Nanobody edits against cell division protein ZapA

The target is cell division protein ZapA from a Bacillota bacterium.

Target sequence: MGEDRNKVNVRIFGEEYTLKGRANPEYIKEIAHYVDAIMQEIKERNPKLASTQVAVLAAVNIADLYFTSRWNEKGWAAREKGDDKPEGGEE

Starting nanobody sequence, the first baseline: EVQLVESGGGLVQAGGSLGLSCSASGLRVSVSTTGWYRQAPGKQREFVARINPLGSTDYADTVKGRFTISRDNAKNTVYLQMNSLKPEDTAVYYCSSRLFFFPEYWGQGTLVTVSS

The two are predicted to dock like this:
């Protein structure tokens, strides 16, 4: 099985990693590129952040995307435009 | 130095179409949620459309089916295609970019006028 032997070299936030897994190598590179880009963006917005803080904020932003996606799949939509009634619960 | 610059506004007849652009510099539209808001005279600014880093889109009910938001990461630009325009769509349209736990950035706006 070709997936068990995929080995991908990536650079994330200035550090190099060799990632192994069953996922498509191009997908692994896409994930790494995205994580690198959001970490760079966070650091540029606040250059005083330590690398661990940058990583945590990147994870928070990725988690926000994940949970927002789950809410949309359940038919919930977050109202983030300053609306006074968020759509909590199933509607 | 973050800048969001809207362009493409103008005067258009009802039923017509108009495309807006939001060019970003100093931030990456690929990793932030970018959206369009509008403010008509005497009214509060209201949400129009947004696109997140995953390419998922969300629209105000008043524009669904008529407006389409899209993004070109290579050009660092977000677009709003507005079709079937109505006089009620007359407003200043603002581009906004959001990264969770950071302040939003806003453009200076582009005026869209839809005549009857």
């Amino acid at each position: 099985m070709g997936e068990d032997r995929n080995k991908v070299n990536v650079r994330i936030f200035g550090e190099e990693y060799t990632l192994k897994g069953r996922a498509n190598p191009e997908y692994i590179k896409e994930i790494a590129h995205y994580v690198d880009a959001i970490m760079q963006e966070i650091k540029e917005r606040n250059p005083k952040l330590a690398s661990t803080q940058v990583a945590v904020l990147a994870a928070v932003n990725i988690a926000d995307l994940y949970f927002t996606s789950r809410w949309n799949e359940k038919g919930w939509a977050a109202r983030e435009k300053g609306d006074d009634k968020p759509e909590g619960g199933e509607e | 130095e973050v800048q969001l610059v809207e362009s493409g506004g103008g005067l258009v007849q009802a039923g017509g179409s108009l495309g807006l652009s939001c060019s970003a510099s100093g931030l990456r539209v690929s990793v932030s949620t970018t959206g369009w808001y509008r403010q008509a005279p005497g009214k509060q600014r209201e949400f129009v459309a947004r696109i997140n880093p995953l390419g998922s889109t969300d629209y105000a009910d008043t524009v669904k089916g008529r407006f389409t938001i899209s993004r070109d990461n290579a050009k660092n630009t977000v677009y709003l295609q507005m079709n079937s325009l109505k006089p009620e769509d007359t407003a200043v349209y603002y581009c906004s970019s959001r990264l969770f736990f950071f302040p939003e950035y806003w453009g200076q706006g582009t005026l869209v006028t839809v005549s009857s």

All structures and binding effects here are predicted by computation, not measured.

1. The candidate carries R28K and F102V, and its predicted affinity decreases from the baseline. Binder R28 lies against target Q40 and E41 and forms salt bridges with E41 and E44, whereas lysine keeps only the backbone hydrogen bond to E41. Binder V102 touches target E91 in place of I42, R45 and L57, and the binder shifts. Either the lost charge pairing or the lost packing could be responsible.

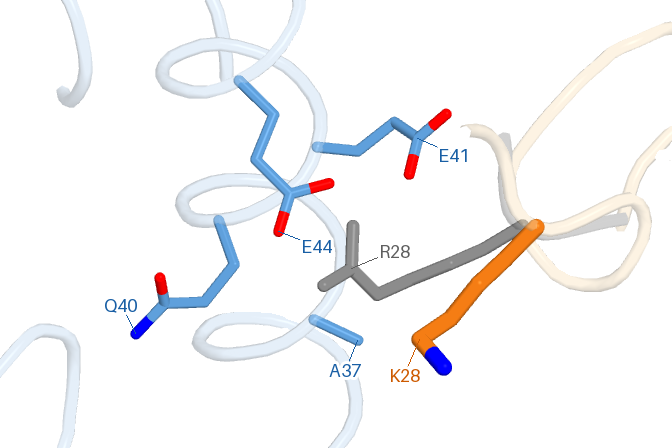
Binder R28K near target A37, Q40, E41 and E44, with the old side chain gray, the new one orange and target residues blue. Only one of the repeated predictions is pictured each time, with dashes for its possible hydrogen bonds; the description keeps to bonds found in a majority of the models.

2. With P53G and F100R, predicted binding parallels the baseline, which stays. Glycine gives up most of binder P53's contact with target Y34 and L65. Binder R100 leaves target V60 but keeps the backbone hydrogen bond to N61 and adds a salt bridge to D64. In the shifted pose, that charge pair may offset the lost nonpolar contact.

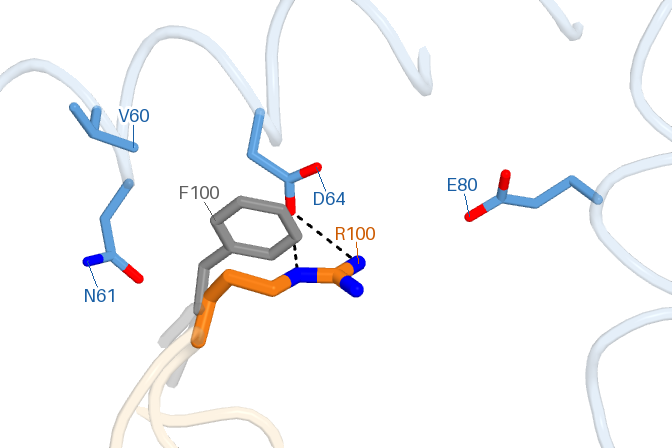
Binder F100R with target V60, N61, D64 and E80.

3. Predicted consequence of R98K and F101Y: roughly preserved binding. Binder position 98 trades a salt bridge with target E80 for one with E87. Binder Y101 holds target L57 but loses V60, and binder F102 also lets go of target L57. Retaining a positive charge and an aromatic ring may explain the tolerance. Neither edit is adopted.

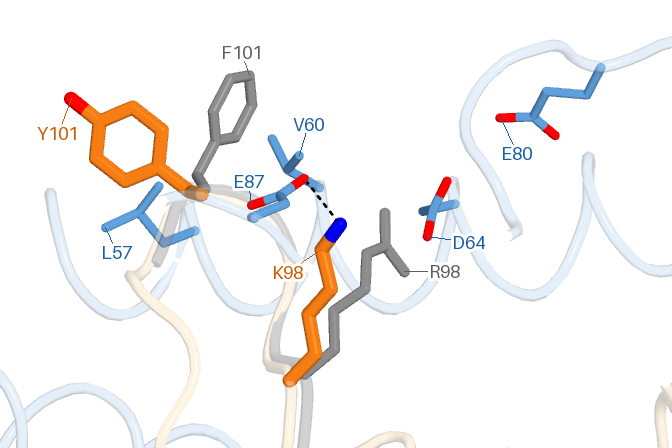
Binder F101Y and R98K with target L57, V60, D64, E80 and E87.

4. With R28H and F101V installed, the candidate is expected to be a far inferior binder. Histidine hydrogen-bonds to target E41 but, being shorter than arginine and mostly neutral, makes neither salt bridge. Binder V101 only grazes target L57 and V60, where the phenyl ring rests in the baseline. The pose moves, and both losses plausibly contribute.

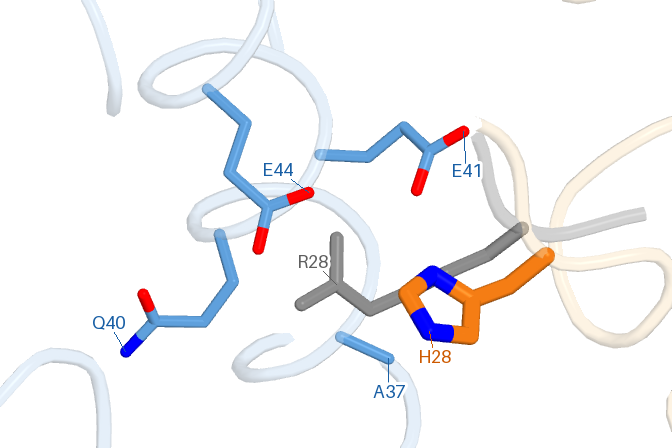
Binder R28H with target A37, Q40, E41 and E44.

5. The edits are S30P and S56K. Computed verdict: loss. Binder position 30 skims target Y34 either way, while binder K56 makes fuller contact with target N72 than serine does. The pose shifts and binder R28 gains target A37. These added contacts do not explain the decline.

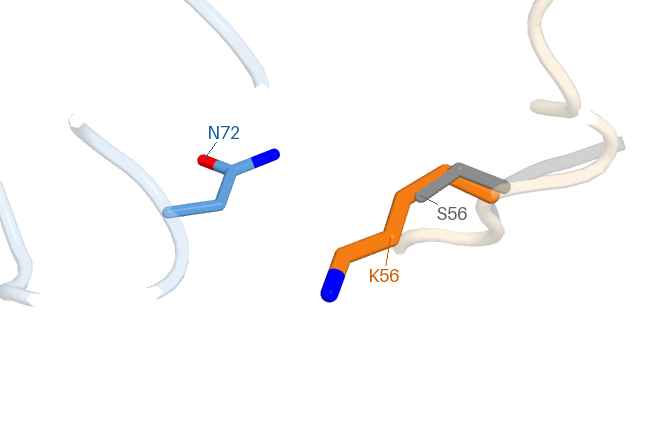
Binder S56K beside target N72.

6. The D58S and P103Y edits seem to hurt predicted binding badly. In the baseline, binder D58 only brushes target A78, and binder P103 target R45. The candidate cannot be placed reliably, so its contacts are unknown. Proline may help shape the binder's CDR3 loop, but the edits are not separated.

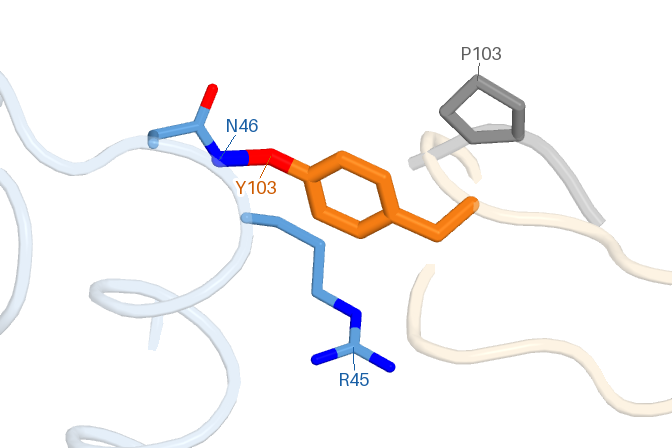
Binder P103Y with target R45 and N46.

7. For N52F with F100D, predicted affinity decreases sharply. Baseline N52 sits against target L65, and baseline F100 against target V60 and D64. No dependable pose emerges for the candidate. Aspartate could be repelled by target D64, although the added bulk at binder position 52 may also matter.

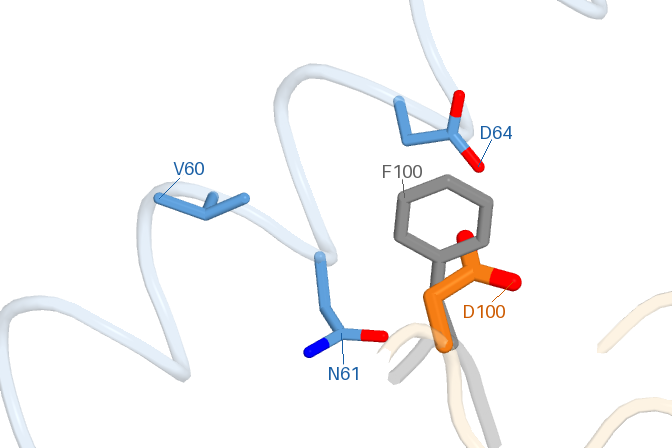
Binder F100D with target V60, N61 and D64.

8. The R28S and R50I candidate's modelled binding greatly underperforms the baseline. Its placement is too uncertain to read contacts from. Serine has neither the reach nor the charge for binder R28's salt bridges to target E41 and E44. Binder R50 has only marginal contact with target A78 and E80, but replacing it removes another positive charge near acidic residues.

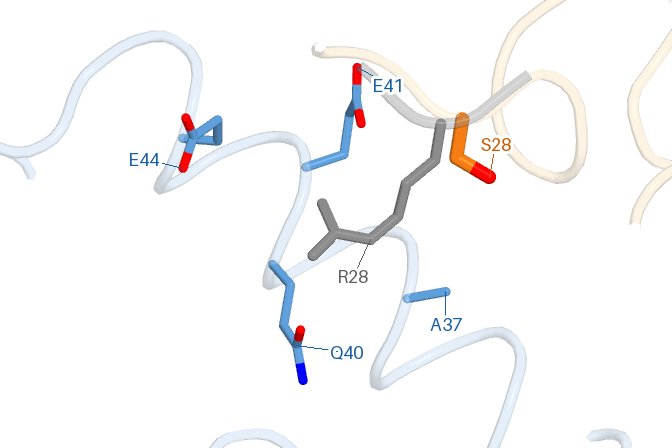
Binder R28S with target A37, Q40, E41 and E44.

9. Predicted consequence of P53V and P103I: greatly weakened binding. Baseline P53 rests on target Y34 and L65, baseline P103 just reaches target R45, and the replacements yield no trustworthy pose. As glycine is tolerated at binder position 53 and candidate 6 also loses P103, suspicion leans toward position 103, without proof.

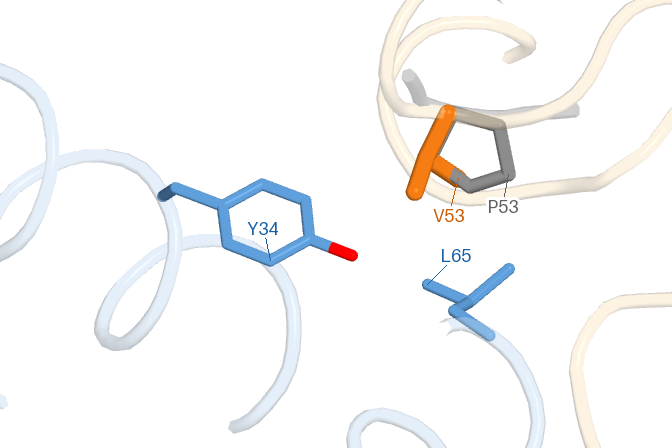
Binder P53V with target Y34 and L65.

10. With F100L and F102V installed, the candidate is predicted to be a superior binder. Binder L100 keeps the backbone hydrogen bond to target N61 and fits against N61 and D64, leaving V60. Binder V102 retains target R45 but loses I42 and L57. The pose shifts, with binder S97 now hydrogen-bonding to target R45 and binder R28 reaching target A37. The smaller side chains may allow this reseating, though F102V also appears in the losing candidate 1. Both edits enter the baseline.

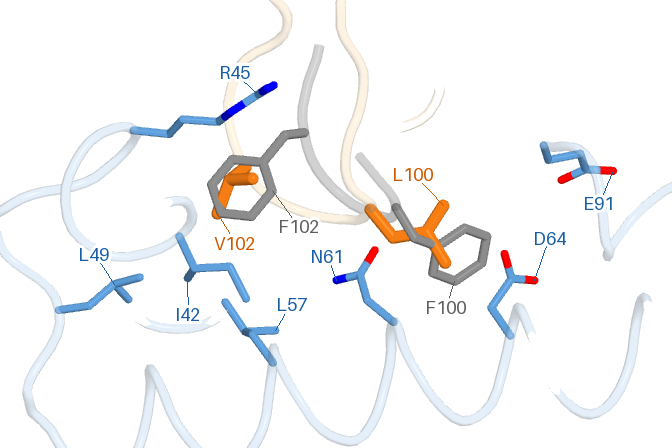
Binder F102V and F100L with target residues including I42, R45, L57, N61 and D64.

11. The edits are L27P and S56G. Computed verdict: gain. Binder P27 lightly touches target E41, as leucine does, and also R45. Binder G56 loses serine's faint contact with target N72. Such small differences do not explain the gain, and altered loop shape is only a possibility. Both edits are carried forward.

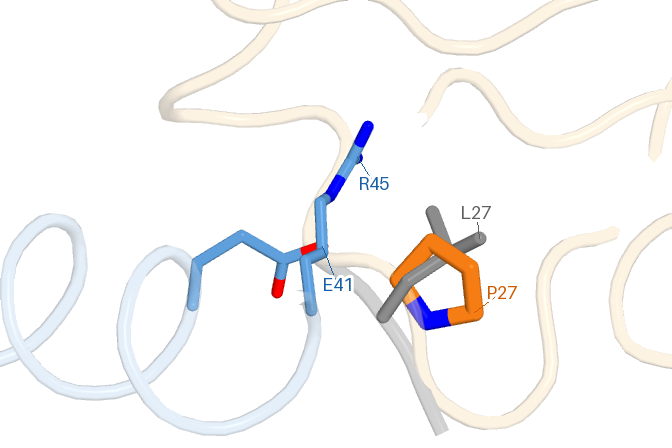
Binder L27P with target E41 and R45, the old binder laid onto the new pose.

12. The R98S and L100R edits seem to do little to predicted binding. Binder position 98 stays at the fringe of target R45. Binder R100 keeps leucine's contacts with target N61 and D64 and adds a salt bridge to D64. Arginine's long hydrocarbon stem may stand in for leucine, but the pair brings no net benefit and the baseline stays.

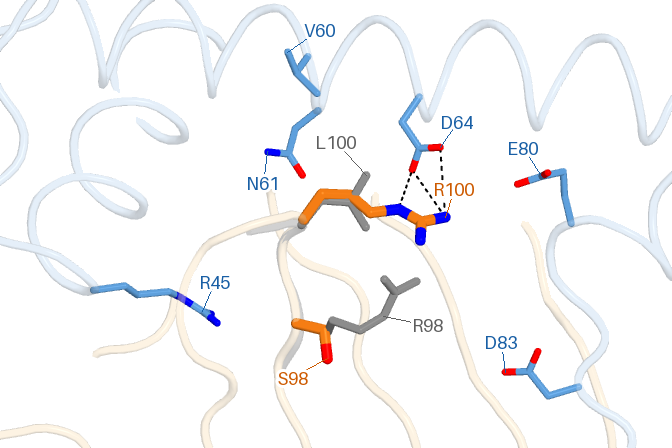
Binder L100R and R98S with target R45, V60, N61, D64, E80 and D83.

13. For L54E with L100N, predicted affinity decreases steeply. Binder E54 nearly loses leucine's contact with target L65, from which binder N52 also separates. Binder N100 hydrogen-bonds to target D64 but no longer nestles against it or N61. Polar groups appear to be poor substitutes for nonpolar surface at one or both sites.

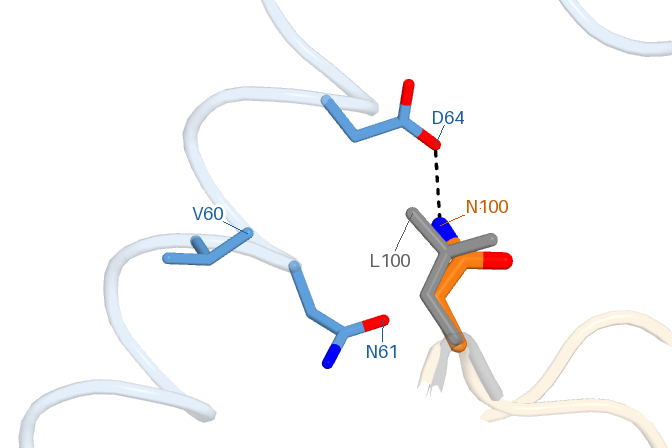
Binder L100N with target V60, N61 and D64.

14. The L99W and V102Q candidate's modelled binding falls far short of the baseline. Tryptophan keeps target I38, E41 and N61 but exchanges R45 for I42. Glutamine also leaves target R45, touching I42 and hydrogen-bonding to N46. As the pose moves, binder R28 loses target A37 and its hydrogen bond to Q40, and binder F101 loses target L57. The extra bulk may displace these anchors.

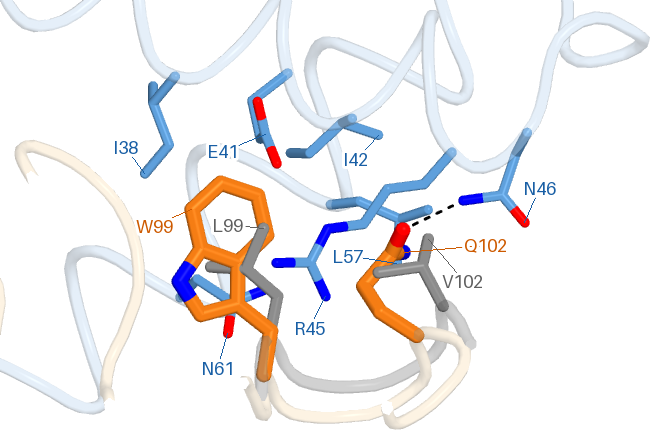
Binder L99W and V102Q with target I38, E41, I42, R45, N46, L57 and N61.

15. Predicted consequence of S32E and L100V: much weaker binding. Binder E32 turns a slight contact with target R45 into a salt bridge, but sits near the like-charged target E41. Binder V100 no longer reaches target D64. Binder R28 loses hydrogen bonds to target Q40 and E41 and approaches the positive target R45. Repulsion and lost contacts probably outweigh the new bridge.

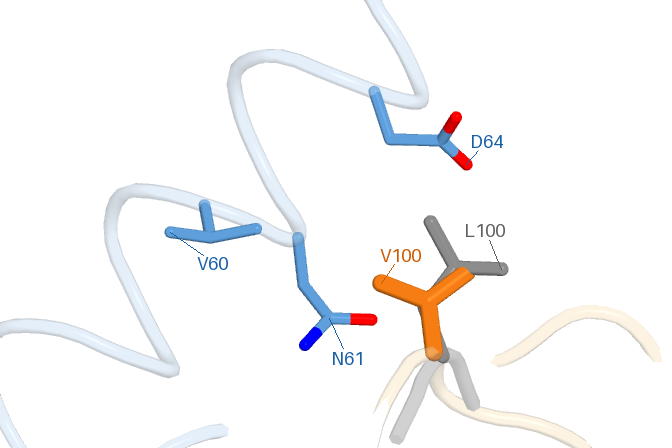
Binder L100V with target V60, N61 and D64.

16. With R98K and L99V installed, the candidate is expected to be a superior binder. Binder K98 remains peripheral, skimming target E87 as well as R45. Binder V99 keeps target I38 and R45 while dropping E41 and N61. The contacts give no clear reason for a gain, though a compact residue may fit better here, consistent with tryptophan's result. Both edits join the baseline.

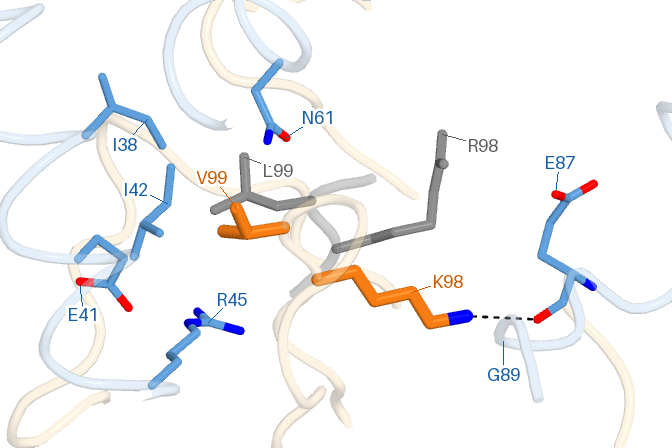
Binder L99V and R98K with target residues including I38, E41, R45, N61 and E87.

17. The edits are V31Y and D58N. Computed verdict: large loss. Binder Y31 keeps valine's contacts with target Y34, A37, I38 and E41 and adds a hydrogen bond to E41. Binder N58 gains only glancing contact with target N72 and A77. The pose shifts, giving CDR3 new contacts but costing binder R28 its contact with target A37 and hydrogen bonds to Q40 and E41. The larger ring may push CDR1 out of position.

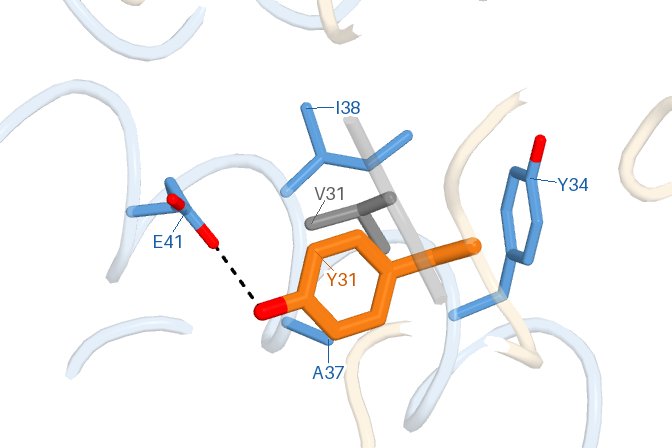
Binder V31Y with target Y34, A37, I38 and E41.

The best design is candidate 16, which carries L27P, S56G, R98K, L99V, F100L and F102V. It is predicted to bind far better than the start, with a confidently modelled interface.

Final sequence: EVQLVESGGGLVQAGGSLGLSCSASGPRVSVSTTGWYRQAPGKQREFVARINPLGGTDYADTVKGRFTISRDNAKNTVYLQMNSLKPEDTAVYYCSSKVLFVPEYWGQGTLVTVSS

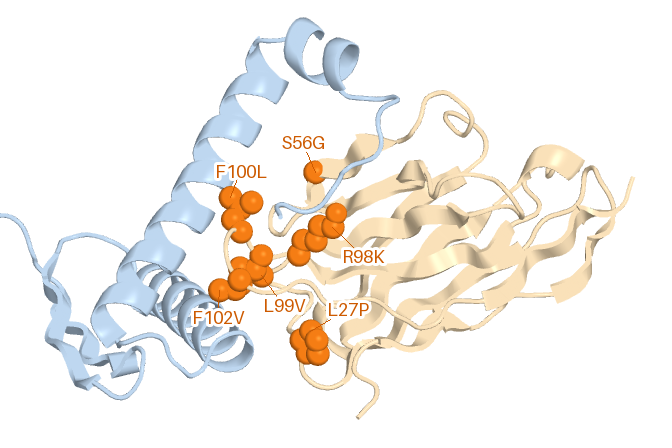
The whole final complex, with the target pale blue, the binder pale orange and side chains that differ from the start as orange spheres.

Because the edits come in pairs, what the target wants at any one position is an inference. In CDR1, the predictions favor arginine at binder position 28, bridging target E41 and E44, and a compact nonpolar residue at 31 against target Y34, A37 and I38. In CDR2, binder N52, P53 and L54 cover target L65, with a nonpolar side chain apparently preferred at 54.

In CDR3, the predictions favor valine at binder positions 99 and 102, which surround target R45 together with binder S97, P103 and Y105. Binder position 100 suits leucine, or about equally arginine, against target N61 and D64, and position 101 suits an aromatic ring against target L57. The predictions disfavor candidates that replace binder R28 or P103, add bulk at 31 or 99, shorten 100 to valine or asparagine, or place acidic side chains at 32, 54 or 100.